The target is the SMP-LTD domain of Synaptotagmin-5 from Arabidopsis thaliana.

Target sequence: ERQKLTWLNHHLTKIWPYVDEAASELIKASVEPVLEQYRPAIVASLTFSKLTLGTVAPQFTGVSVIDGDKNGITLELDMQWDGNPNIVLGVKTLVGVSLPIQVKNIGFTGVFRLIFRPLVEDFPCFGAVSVSLREKKKLDFTLKVVGGDISAIPGLSEAIEETIRDAVEDSITWPVRKVIPII

Starting minibinder sequence: GKKKLKKEVRKSLLKNAKYLAMKGKMAKVQAMDFAELIKQGKYDAAIVLLEDLIEQAEYAIERTDDEEDKRQGKKAIKELNKFIKKVKKLQ

Predicted complex (target, then binder):
Amino acid sequence: ERQKLTWLNHHLTKIWPYVDEAASELIKASVEPVLEQYRPAIVASLTFSKLTLGTVAPQFTGVSVIDGDKNGITLELDMQWDGNPNIVLGVKTLVGVSLPIQVKNIGFTGVFRLIFRPLVEDFPCFGAVSVSLREKKKLDFTLKVVGGDISAIPGLSEAIEETIRDAVEDSITWPVRKVIPII
Amino acid sequence: GKKKLKKEVRKSLLKNAKYLAMKGKMAKVQAMDFAELIKQGKYDAAIVLLEDLIEQAEYAIERTDDEEDKRQGKKAIKELNKFIKKVKKLQ
Repeated sequence: ERQKLTWLNHHLTKIWPYVDEAASELIKASVEPVLEQYRPAIVASLTFSKLTLGTVAPQFTGVSVIDGDKNGITLELDMQWDGNPNIVLGVKTLVGVSLPIQVKNIGFTGVFRLIFRPLVEDFPCFGAVSVSLREKKKLDFTLKVVGGDISAIPGLSEAIEETIRDAVEDSITWPVRKVIPII
Repeated sequence: GKKKLKKEVRKSLLKNAKYLAMKGKMAKVQAMDFAELIKQGKYDAAIVLLEDLIEQAEYAIERTDDEEDKRQGKKAIKELNKFIKKVKKLQ
């Protein structure tokens, strides 16, 4: 088991700069509309002003094959990520003040479900992959206003944190899935 | 010929997806994803997206006691299956 996962983690680390670029665009497109949907009433807008995943790749800590769909393959990947992402939320208040809020100290542990279907005759033999978060064991982060103090606005930190957690739940948590074409 | 027919089916799918999103029958993000897949010719992925939406609707139907929600969910599933049939004609 440990030796098999070493190959996967080595390859993930090697391709990580390309994954970072592609995944950052995907995350912004998928999550930003949900952030606006859950935007707290005291905030006029809530968007990503910067989103990169950093240079530290996540680690696969377990792999399971789920049997049950004849027209595809389902994998569940246990992942741990203690990365160095650069994520800044642009928060505009109702009075027009803009606050850049950095999301820092991100720690994630969870299970991703990948469903590769349909099986097709063209290499690499899958039409698409559906990505979802099957289980979220840990999602830790802290919020810091760049050049200021977030406590200056009562309740803002808690409201933004709750908004982030709701957005993750609604954007990619099972049964919600993101479909990525392979062919 | 067949090329013109497939082009007309593709236009119809894009128009209908926008209409359904505007009426709240398909989430806006999902309709945009579907439209982009159709524009790129990624028909297998487009069908998977529609099947995933059907599964999500079935999941929601199981968890509601509201008969109107069940009726709307079943109606959405019927429309999604019509989309699947049309996409398969493009393949």

All structures and binding outcomes here are computed predictions, and none is measured in an experiment.

## Trial 1: Gln56→Phe

The first mutation is Gln56→Phe, in binder helix 3. The predicted outcome is a large loss of affinity. Gln56 rests against the target's Pro175, whereas the phenylalanine variant cannot be placed on the target with confidence. Aromatic rings often pair well with proline, but this site may lack room for one. The starting design remains the current lead.

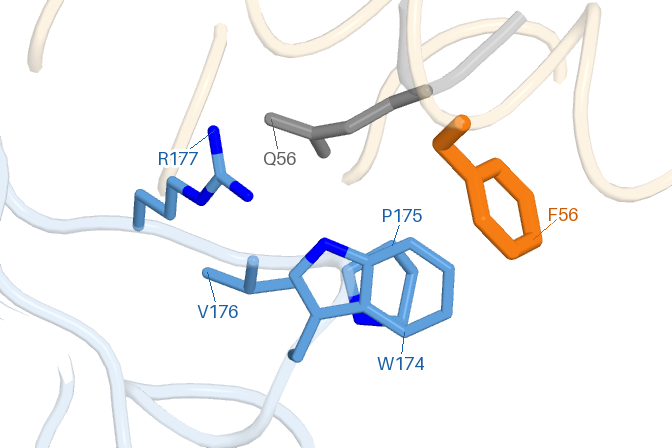
Gln56→Phe, with the old side chain in gray, the new one in orange, and target residues Trp174, Pro175, Val176 and Arg177 in blue. Throughout, dashed lines are the polar contacts of just the one model drawn; the text follows the consensus of the predictions, so the two can differ.

## Trial 2: Glu51→Tyr + Gln56→Tyr

With Glu51→Tyr + Gln56→Tyr, both in helix 3, the modelled interface is likely worse than that of the current lead. Beforehand, Glu51 grazes the target's Arg117 and Gln56 meets its Pro175; afterwards, no reliable binding arrangement emerges. A ring at position 56 is again a suspect, although the two mutations cannot be judged separately. Neither is kept.

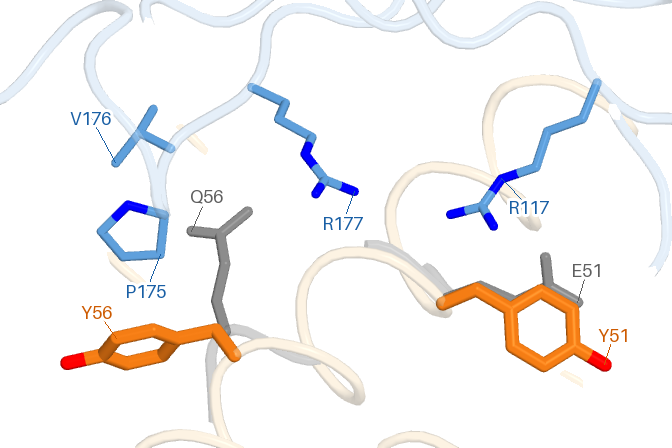
Glu51→Tyr + Gln56→Tyr, with target residues Arg117, Pro175, Val176 and Arg177.

## Trial 3: Glu51→Gln

Glu51→Gln is worth a look, because it slightly improves predicted binding. Glutamine keeps the length of glutamate but drops the negative charge. Both side chains only brush the target's Arg117, so the contacts do not explain the gain. This variant becomes the current lead.

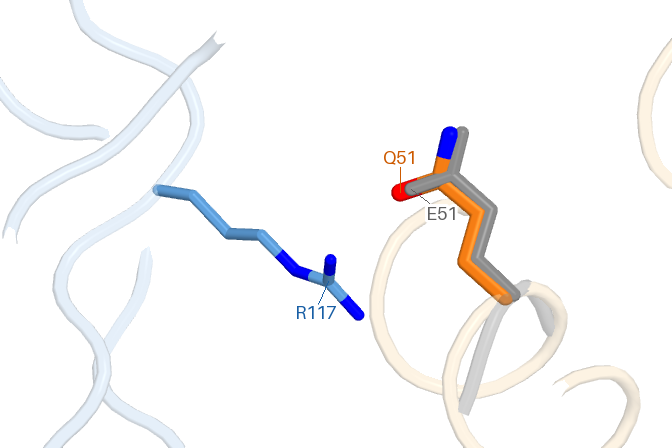
Glu51→Gln beside the target's Arg117.

## Trial 4: Asp52→Glu

After Asp52→Glu, the predicted affinity is far lower. From helix 3, Asp52 forms salt bridges with the target's Arg117 and Arg177 and a hydrogen bond to its Ser130. It also lies against Arg177 and shares a backbone hydrogen bond with it. With glutamate, the binder's placement becomes uncertain. Since the charge is unchanged, the extra methylene probably makes the side chain too long for this polar site. Asp52 stays.

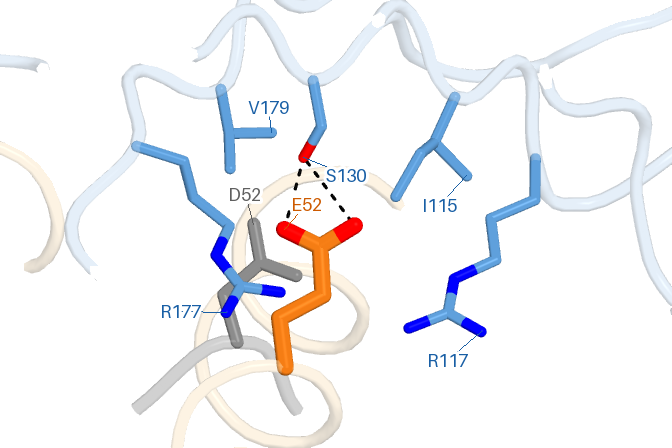
Asp52→Glu among target residues Ile115, Arg117, Ser130, Arg177 and Val179.

## Trial 5: Asp33→Gln

For Asp33→Gln, in helix 2, the predicted outcome is essentially no change in affinity. Aspartate makes a salt bridge with the target's Lys178. Glutamine instead hydrogen-bonds to that lysine and to the backbone of the target's Val179, which may compensate for the lost charge pairing. The current lead keeps Asp33.

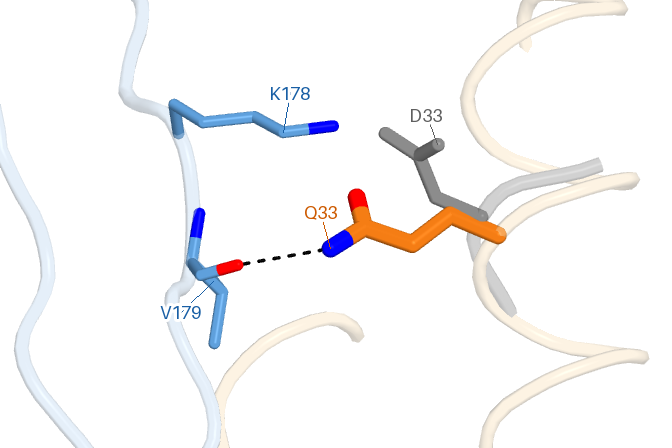
Asp33→Gln with target residues Lys178 and Val179.

## Trial 6: Leu37→Phe

The computed interface for Leu37→Phe, in helix 2, is likely better than that of the current lead. Leucine touches the target's Pro181, and phenylalanine keeps that contact while reaching its Val179 as well. The broader side chain plausibly buries more of this nonpolar stretch of strand. Phe37 is carried forward alongside Gln51.

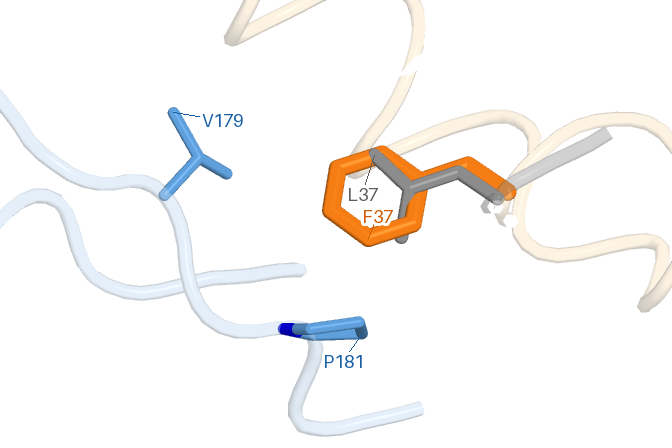
Leu37→Phe with target residues Val179 and Pro181.

## Trial 7: Gln51→Trp

Gln51→Trp deserves a look, because it hardly moves predicted binding. Where glutamine skims the target's Arg117, tryptophan lies against both Arg117 and the neighboring Pro118. Elsewhere, the binder's Lys42 loses contact with the target's Ile183. These changes may offset each other, or the added packing may simply be worth little. Gln51 is retained.

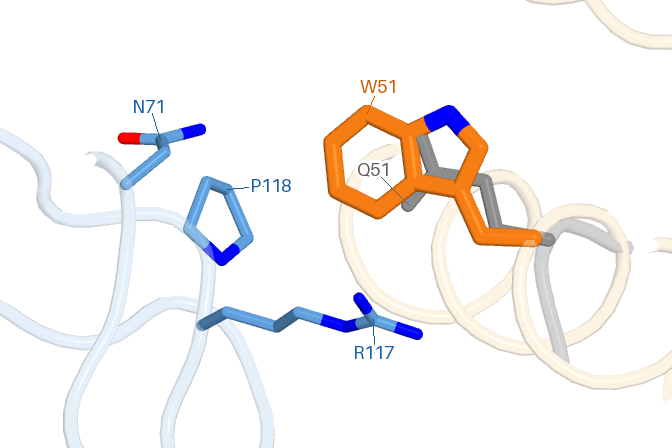
Gln51→Trp with target residues Asn71, Arg117 and Pro118.

## Trial 8: Val48→Trp

After Val48→Trp, the expected affinity is much lower. Val48, in helix 3, nestles against the target's Arg117, Ala128 and Val179, and the tryptophan variant yields no dependable complex. A valine already surrounded in this way probably leaves too little space for an indole ring. The mutation is dropped.

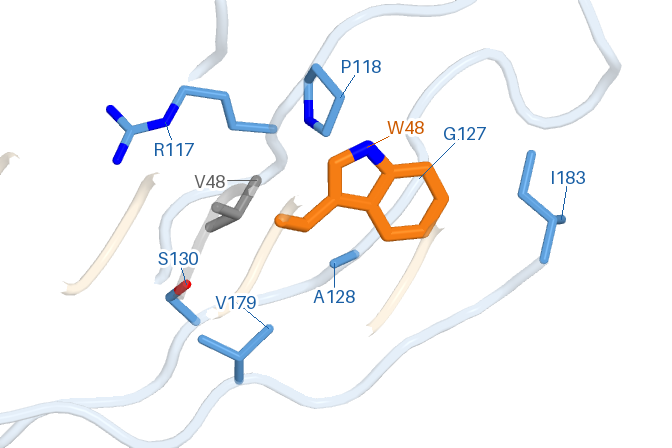
Val48→Trp amid target residues including Arg117, Pro118, Ala128 and Val179.

## Trial 9: Val29→Ile + Asp52→Asn

Next comes Val29→Ile + Asp52→Asn, and the predicted outcome is about the same affinity. In helix 2, isoleucine keeps valine's contact with the target's Pro33 and adds its Val34. Asn52 replaces the salt bridges to the target's Arg117 and Arg177 with hydrogen bonds, while preserving aspartate's other contacts. The binder's Lys25 also gains contact with the target's Gln37, and the binder's Met26 with the target's Val34 and Asp170.

Either the extra packing balances the lost charge, or neither matters much. The current lead is unchanged.

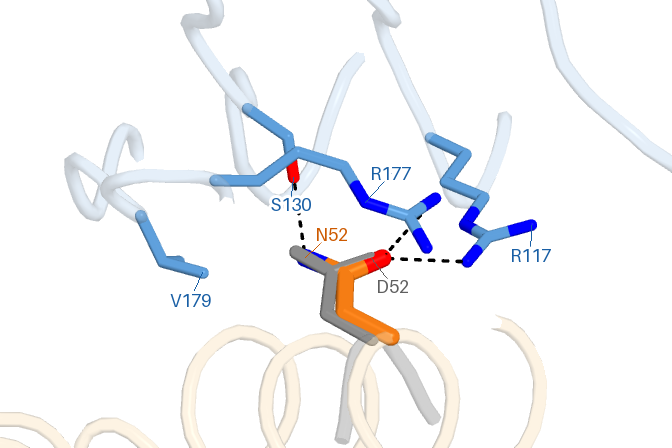
Asp52→Asn with target residues Arg117, Ser130, Arg177 and Val179.

## Trial 10: Ala45→Ile

With Ala45→Ile, in helix 3, the modelled interface is likely far worse than that of the current lead. Alanine sits against the target's Pro181. Isoleucine additionally reaches its Gly127 and Ala128, and the binder's Val48 picks up the target's Pro118. However, binder residues Phe37, Lys42 and Asp44 lose their respective contacts with target residues Val179, Pro181 and Pro118.

The larger side chain seems to act as a wedge, gaining contacts at its neighbors' expense. Ala45 stays.

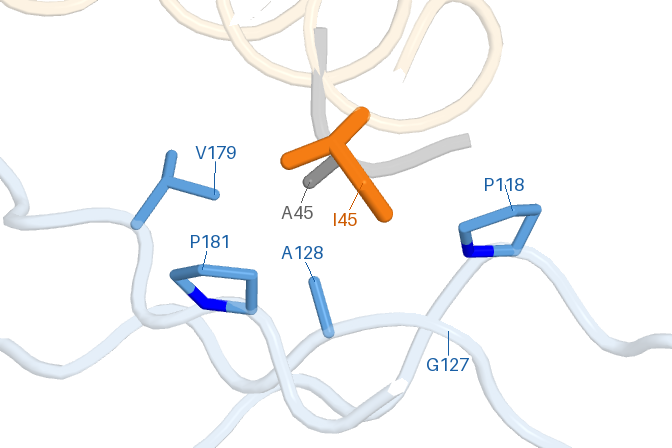
Ala45→Ile with target residues Pro118, Gly127, Ala128, Val179 and Pro181.

## Trial 11: Lys42→Leu

Lys42→Leu is worth examining, because it leaves predicted binding about where it is. From the loop between helices 2 and 3, lysine leans on the target's Pro181 and Ile183, while leucine meets only Pro181. Neither the positive charge nor the longer reach appears essential here. The mutation is not adopted.

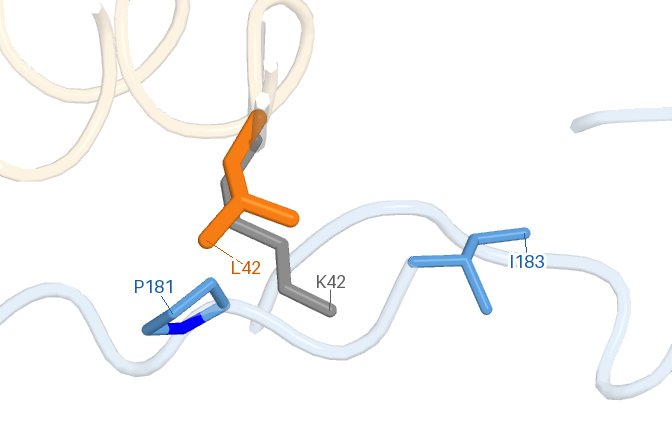
Lys42→Leu with target residues Pro181 and Ile183.

## Trial 12: Gln40→Lys + Asp44→Leu

After Gln40→Lys + Asp44→Leu, the computed affinity is slightly higher. Position 40, in helix 2, makes no lasting target contact with either side chain. In helix 3, Asp44 touches the target's Pro118, and leucine extends this to its Gly127 and Ile183, although the binder's Lys42 lets go of Ile183.

Leucine plausibly suits this nonpolar patch better than a carboxylate, which is costly to remove from water. Still, the pairing prevents crediting either mutation alone. Both enter the current lead.

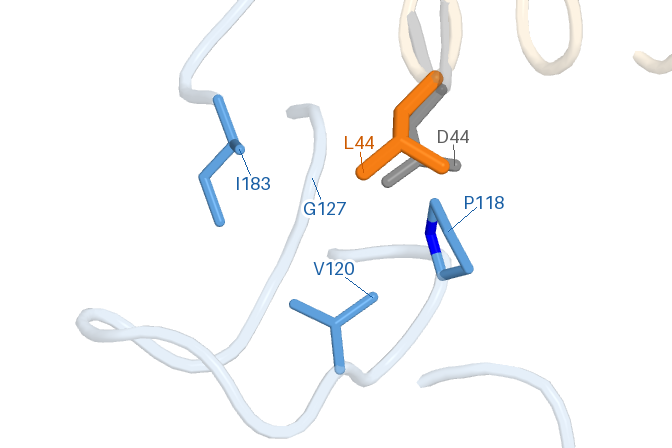
Asp44→Leu with target residues Pro118, Val120, Gly127 and Ile183.

## Trial 13: Gln56→Ile

For Gln56→Ile, the prediction is no appreciable change in affinity. In the current lead, Gln56 contacts the target's Pro175 and Val176. Isoleucine does the same, though the backbone hydrogen bond between the binder's Asp52 and the target's Arg177 disappears. Position 56 apparently does not need an amide, which suggests that the earlier aromatic variants suffer from size or shape. Gln56 is kept.

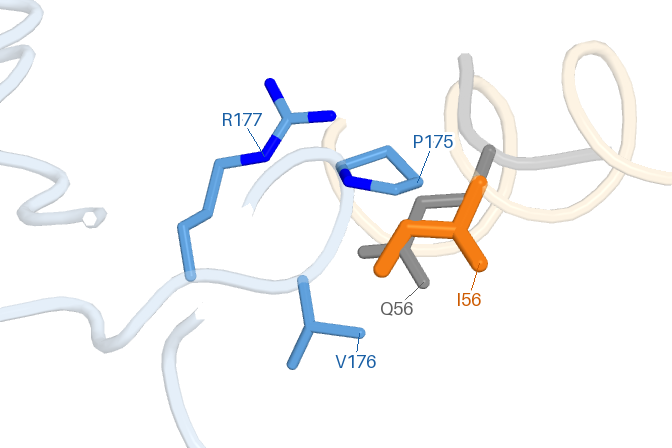
Gln56→Ile with target residues Pro175, Val176 and Arg177.

## Trial 14: Ala45→Met

The predicted interface for Ala45→Met is likely much worse than that of the current lead. Alanine tucks against the target's Pro181, but with methionine the binder finds no convincing seat. Flexible methionine and branched isoleucine both fare badly, so the probable constraint at position 45 is volume. Alanine is retained.

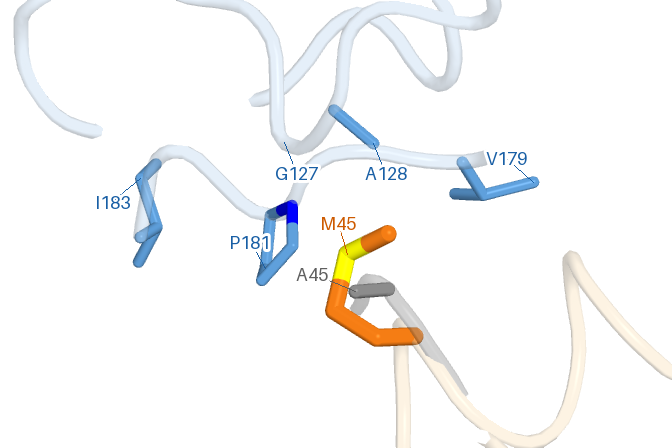
Ala45→Met with target residues Gly127, Ala128, Val179, Pro181 and Ile183.

## Trial 15: Gly1→Ser + Arg63→His

Gly1→Ser + Arg63→His merits a look, because it has little effect on modelled binding. Position 1 is the binder's amino terminus, and position 63 lies in helix 3. Neither engages the target consistently before or after mutation, which fits the outcome. Neither change is carried forward.

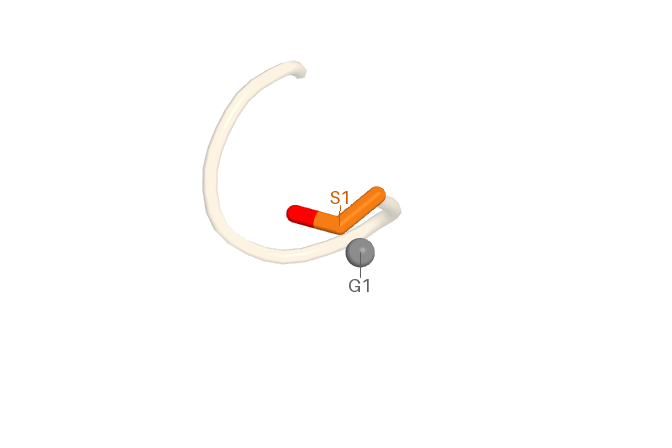
Gly1→Ser, with no target residue near enough to be drawn.

## Trial 16: Lys42→Asn + Gln51→Glu

After Lys42→Asn + Gln51→Glu, the predicted affinity is slightly lower. Position 42 still meets the target's Pro181, and position 51 still only grazes its Arg117, but the binder's Leu49 loses contact with the target's Val179. Restoring Glu51 reverses the mutation of trial 3, which could account for the small decline, although Asn42 may contribute. The current lead stands.

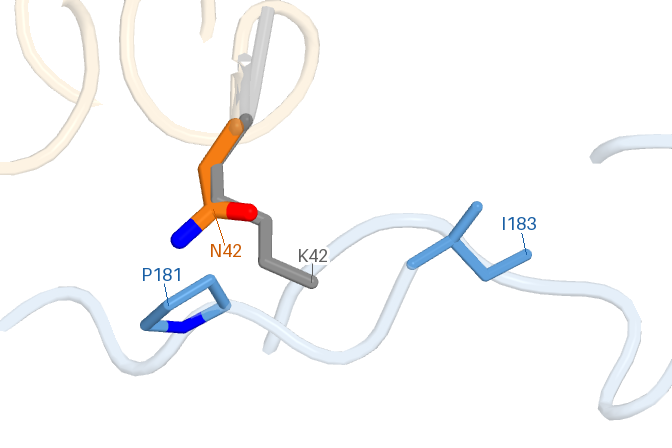
Lys42→Asn with target residues Pro181 and Ile183.

## Trial 17: Leu14→Ile

For Leu14→Ile, in helix 1, the predicted outcome is a gain of affinity. Neither side chain holds a steady contact with the target, so the contacts offer no explanation. Moving the side chain's branch point might adjust packing within the binder, but that is conjecture. Ile14 joins the current lead.

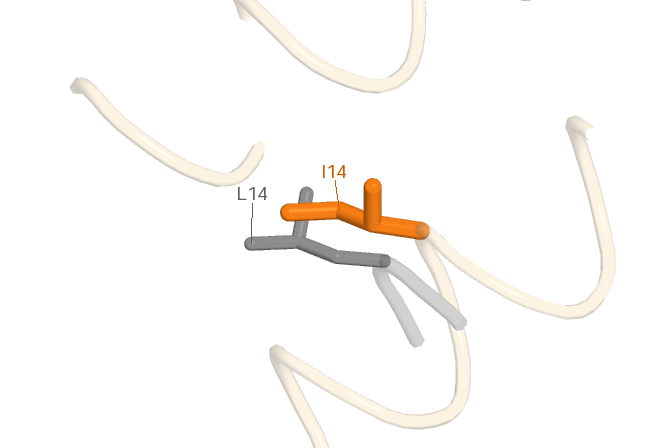
Leu14→Ile, with no target residue close enough to appear.

## Trial 18: Asp52→Ser

With Asp52→Ser, the computed interface is likely about equal to that of the current lead. Serine stays against the target's Arg177 but gives up aspartate's salt bridges to Arg117 and Arg177, along with the hydrogen bonds to Ser130 and Arg177. Meanwhile, the binder's Lys42 regains the target's Ile183.

Taken with the asparagine and glutamate variants, this suggests that a short side chain matters more at position 52 than a negative charge. Asp52 remains.

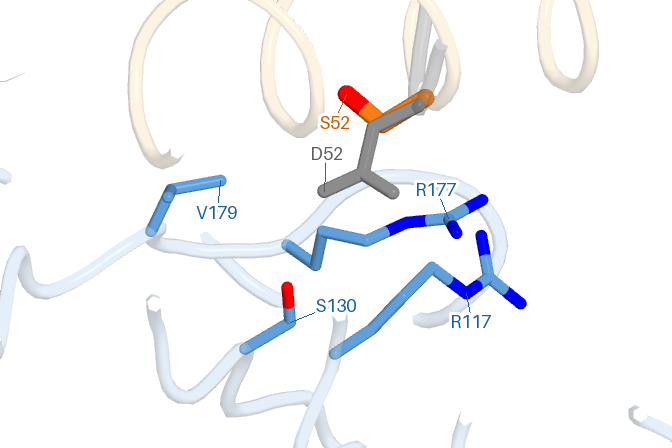
Asp52→Ser with target residues Arg117, Ser130, Arg177 and Val179.

## The final design and what the target favors

The best design overall is the lead from trial 17, which carries Leu14→Ile + Leu37→Phe + Gln40→Lys + Asp44→Leu + Glu51→Gln. It is predicted to bind far better than the starting design, and its interface is modelled with confidence.

Final sequence: GKKKLKKEVRKSLIKNAKYLAMKGKMAKVQAMDFAEFIKKGKYLAAIVLLQDLIEQAEYAIERTDDEEDKRQGKKAIKELNKFIKKVKKLQ

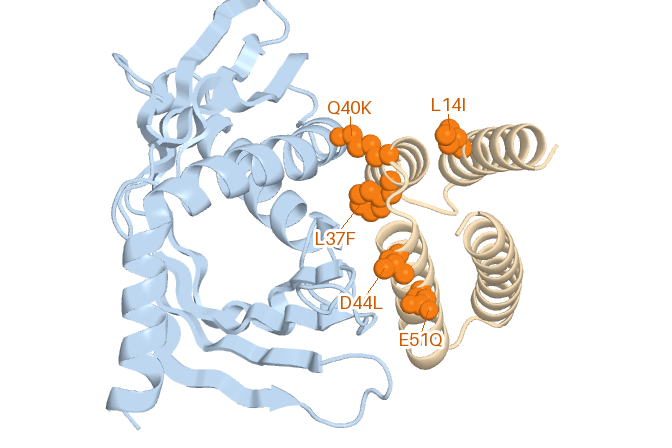
The whole final complex, with the target in pale blue, the binder in pale orange, and side chains that differ from the start as orange spheres.

The predictions favor a binder whose helices 2 and 3 present a closely fitted nonpolar surface around the target's Val179 and Pro181. Binder position 37 does better with phenylalanine than leucine, while positions 45 and 48 favor compact alanine and valine, with Leu49 alongside. Leucine at 44 covers the target's Pro118, Gly127 and Ile183, though its slight benefit is seen only together with Lys40. Further along, the binder's Val29 meets the target's Pro33, and its Gln56 and Tyr59 meet the target's Pro175. Glutamine and isoleucine serve about equally at 56.

On the polar side, the binder's Asp52 and Glu55 pair with the target's Arg117 and Arg177, and its Asp33 with the target's Lys178. Neutral replacements are tolerated at 33 and 52, and Glu55 is untested. The predictions also favor isoleucine at binder position 14 and, slightly, glutamine over glutamate at 51, for reasons the contacts do not reveal.

What the predictions disfavor most is added size where the fit already seems close: isoleucine or methionine at binder position 45, tryptophan at 48, glutamate at 52, and an aromatic ring at 56.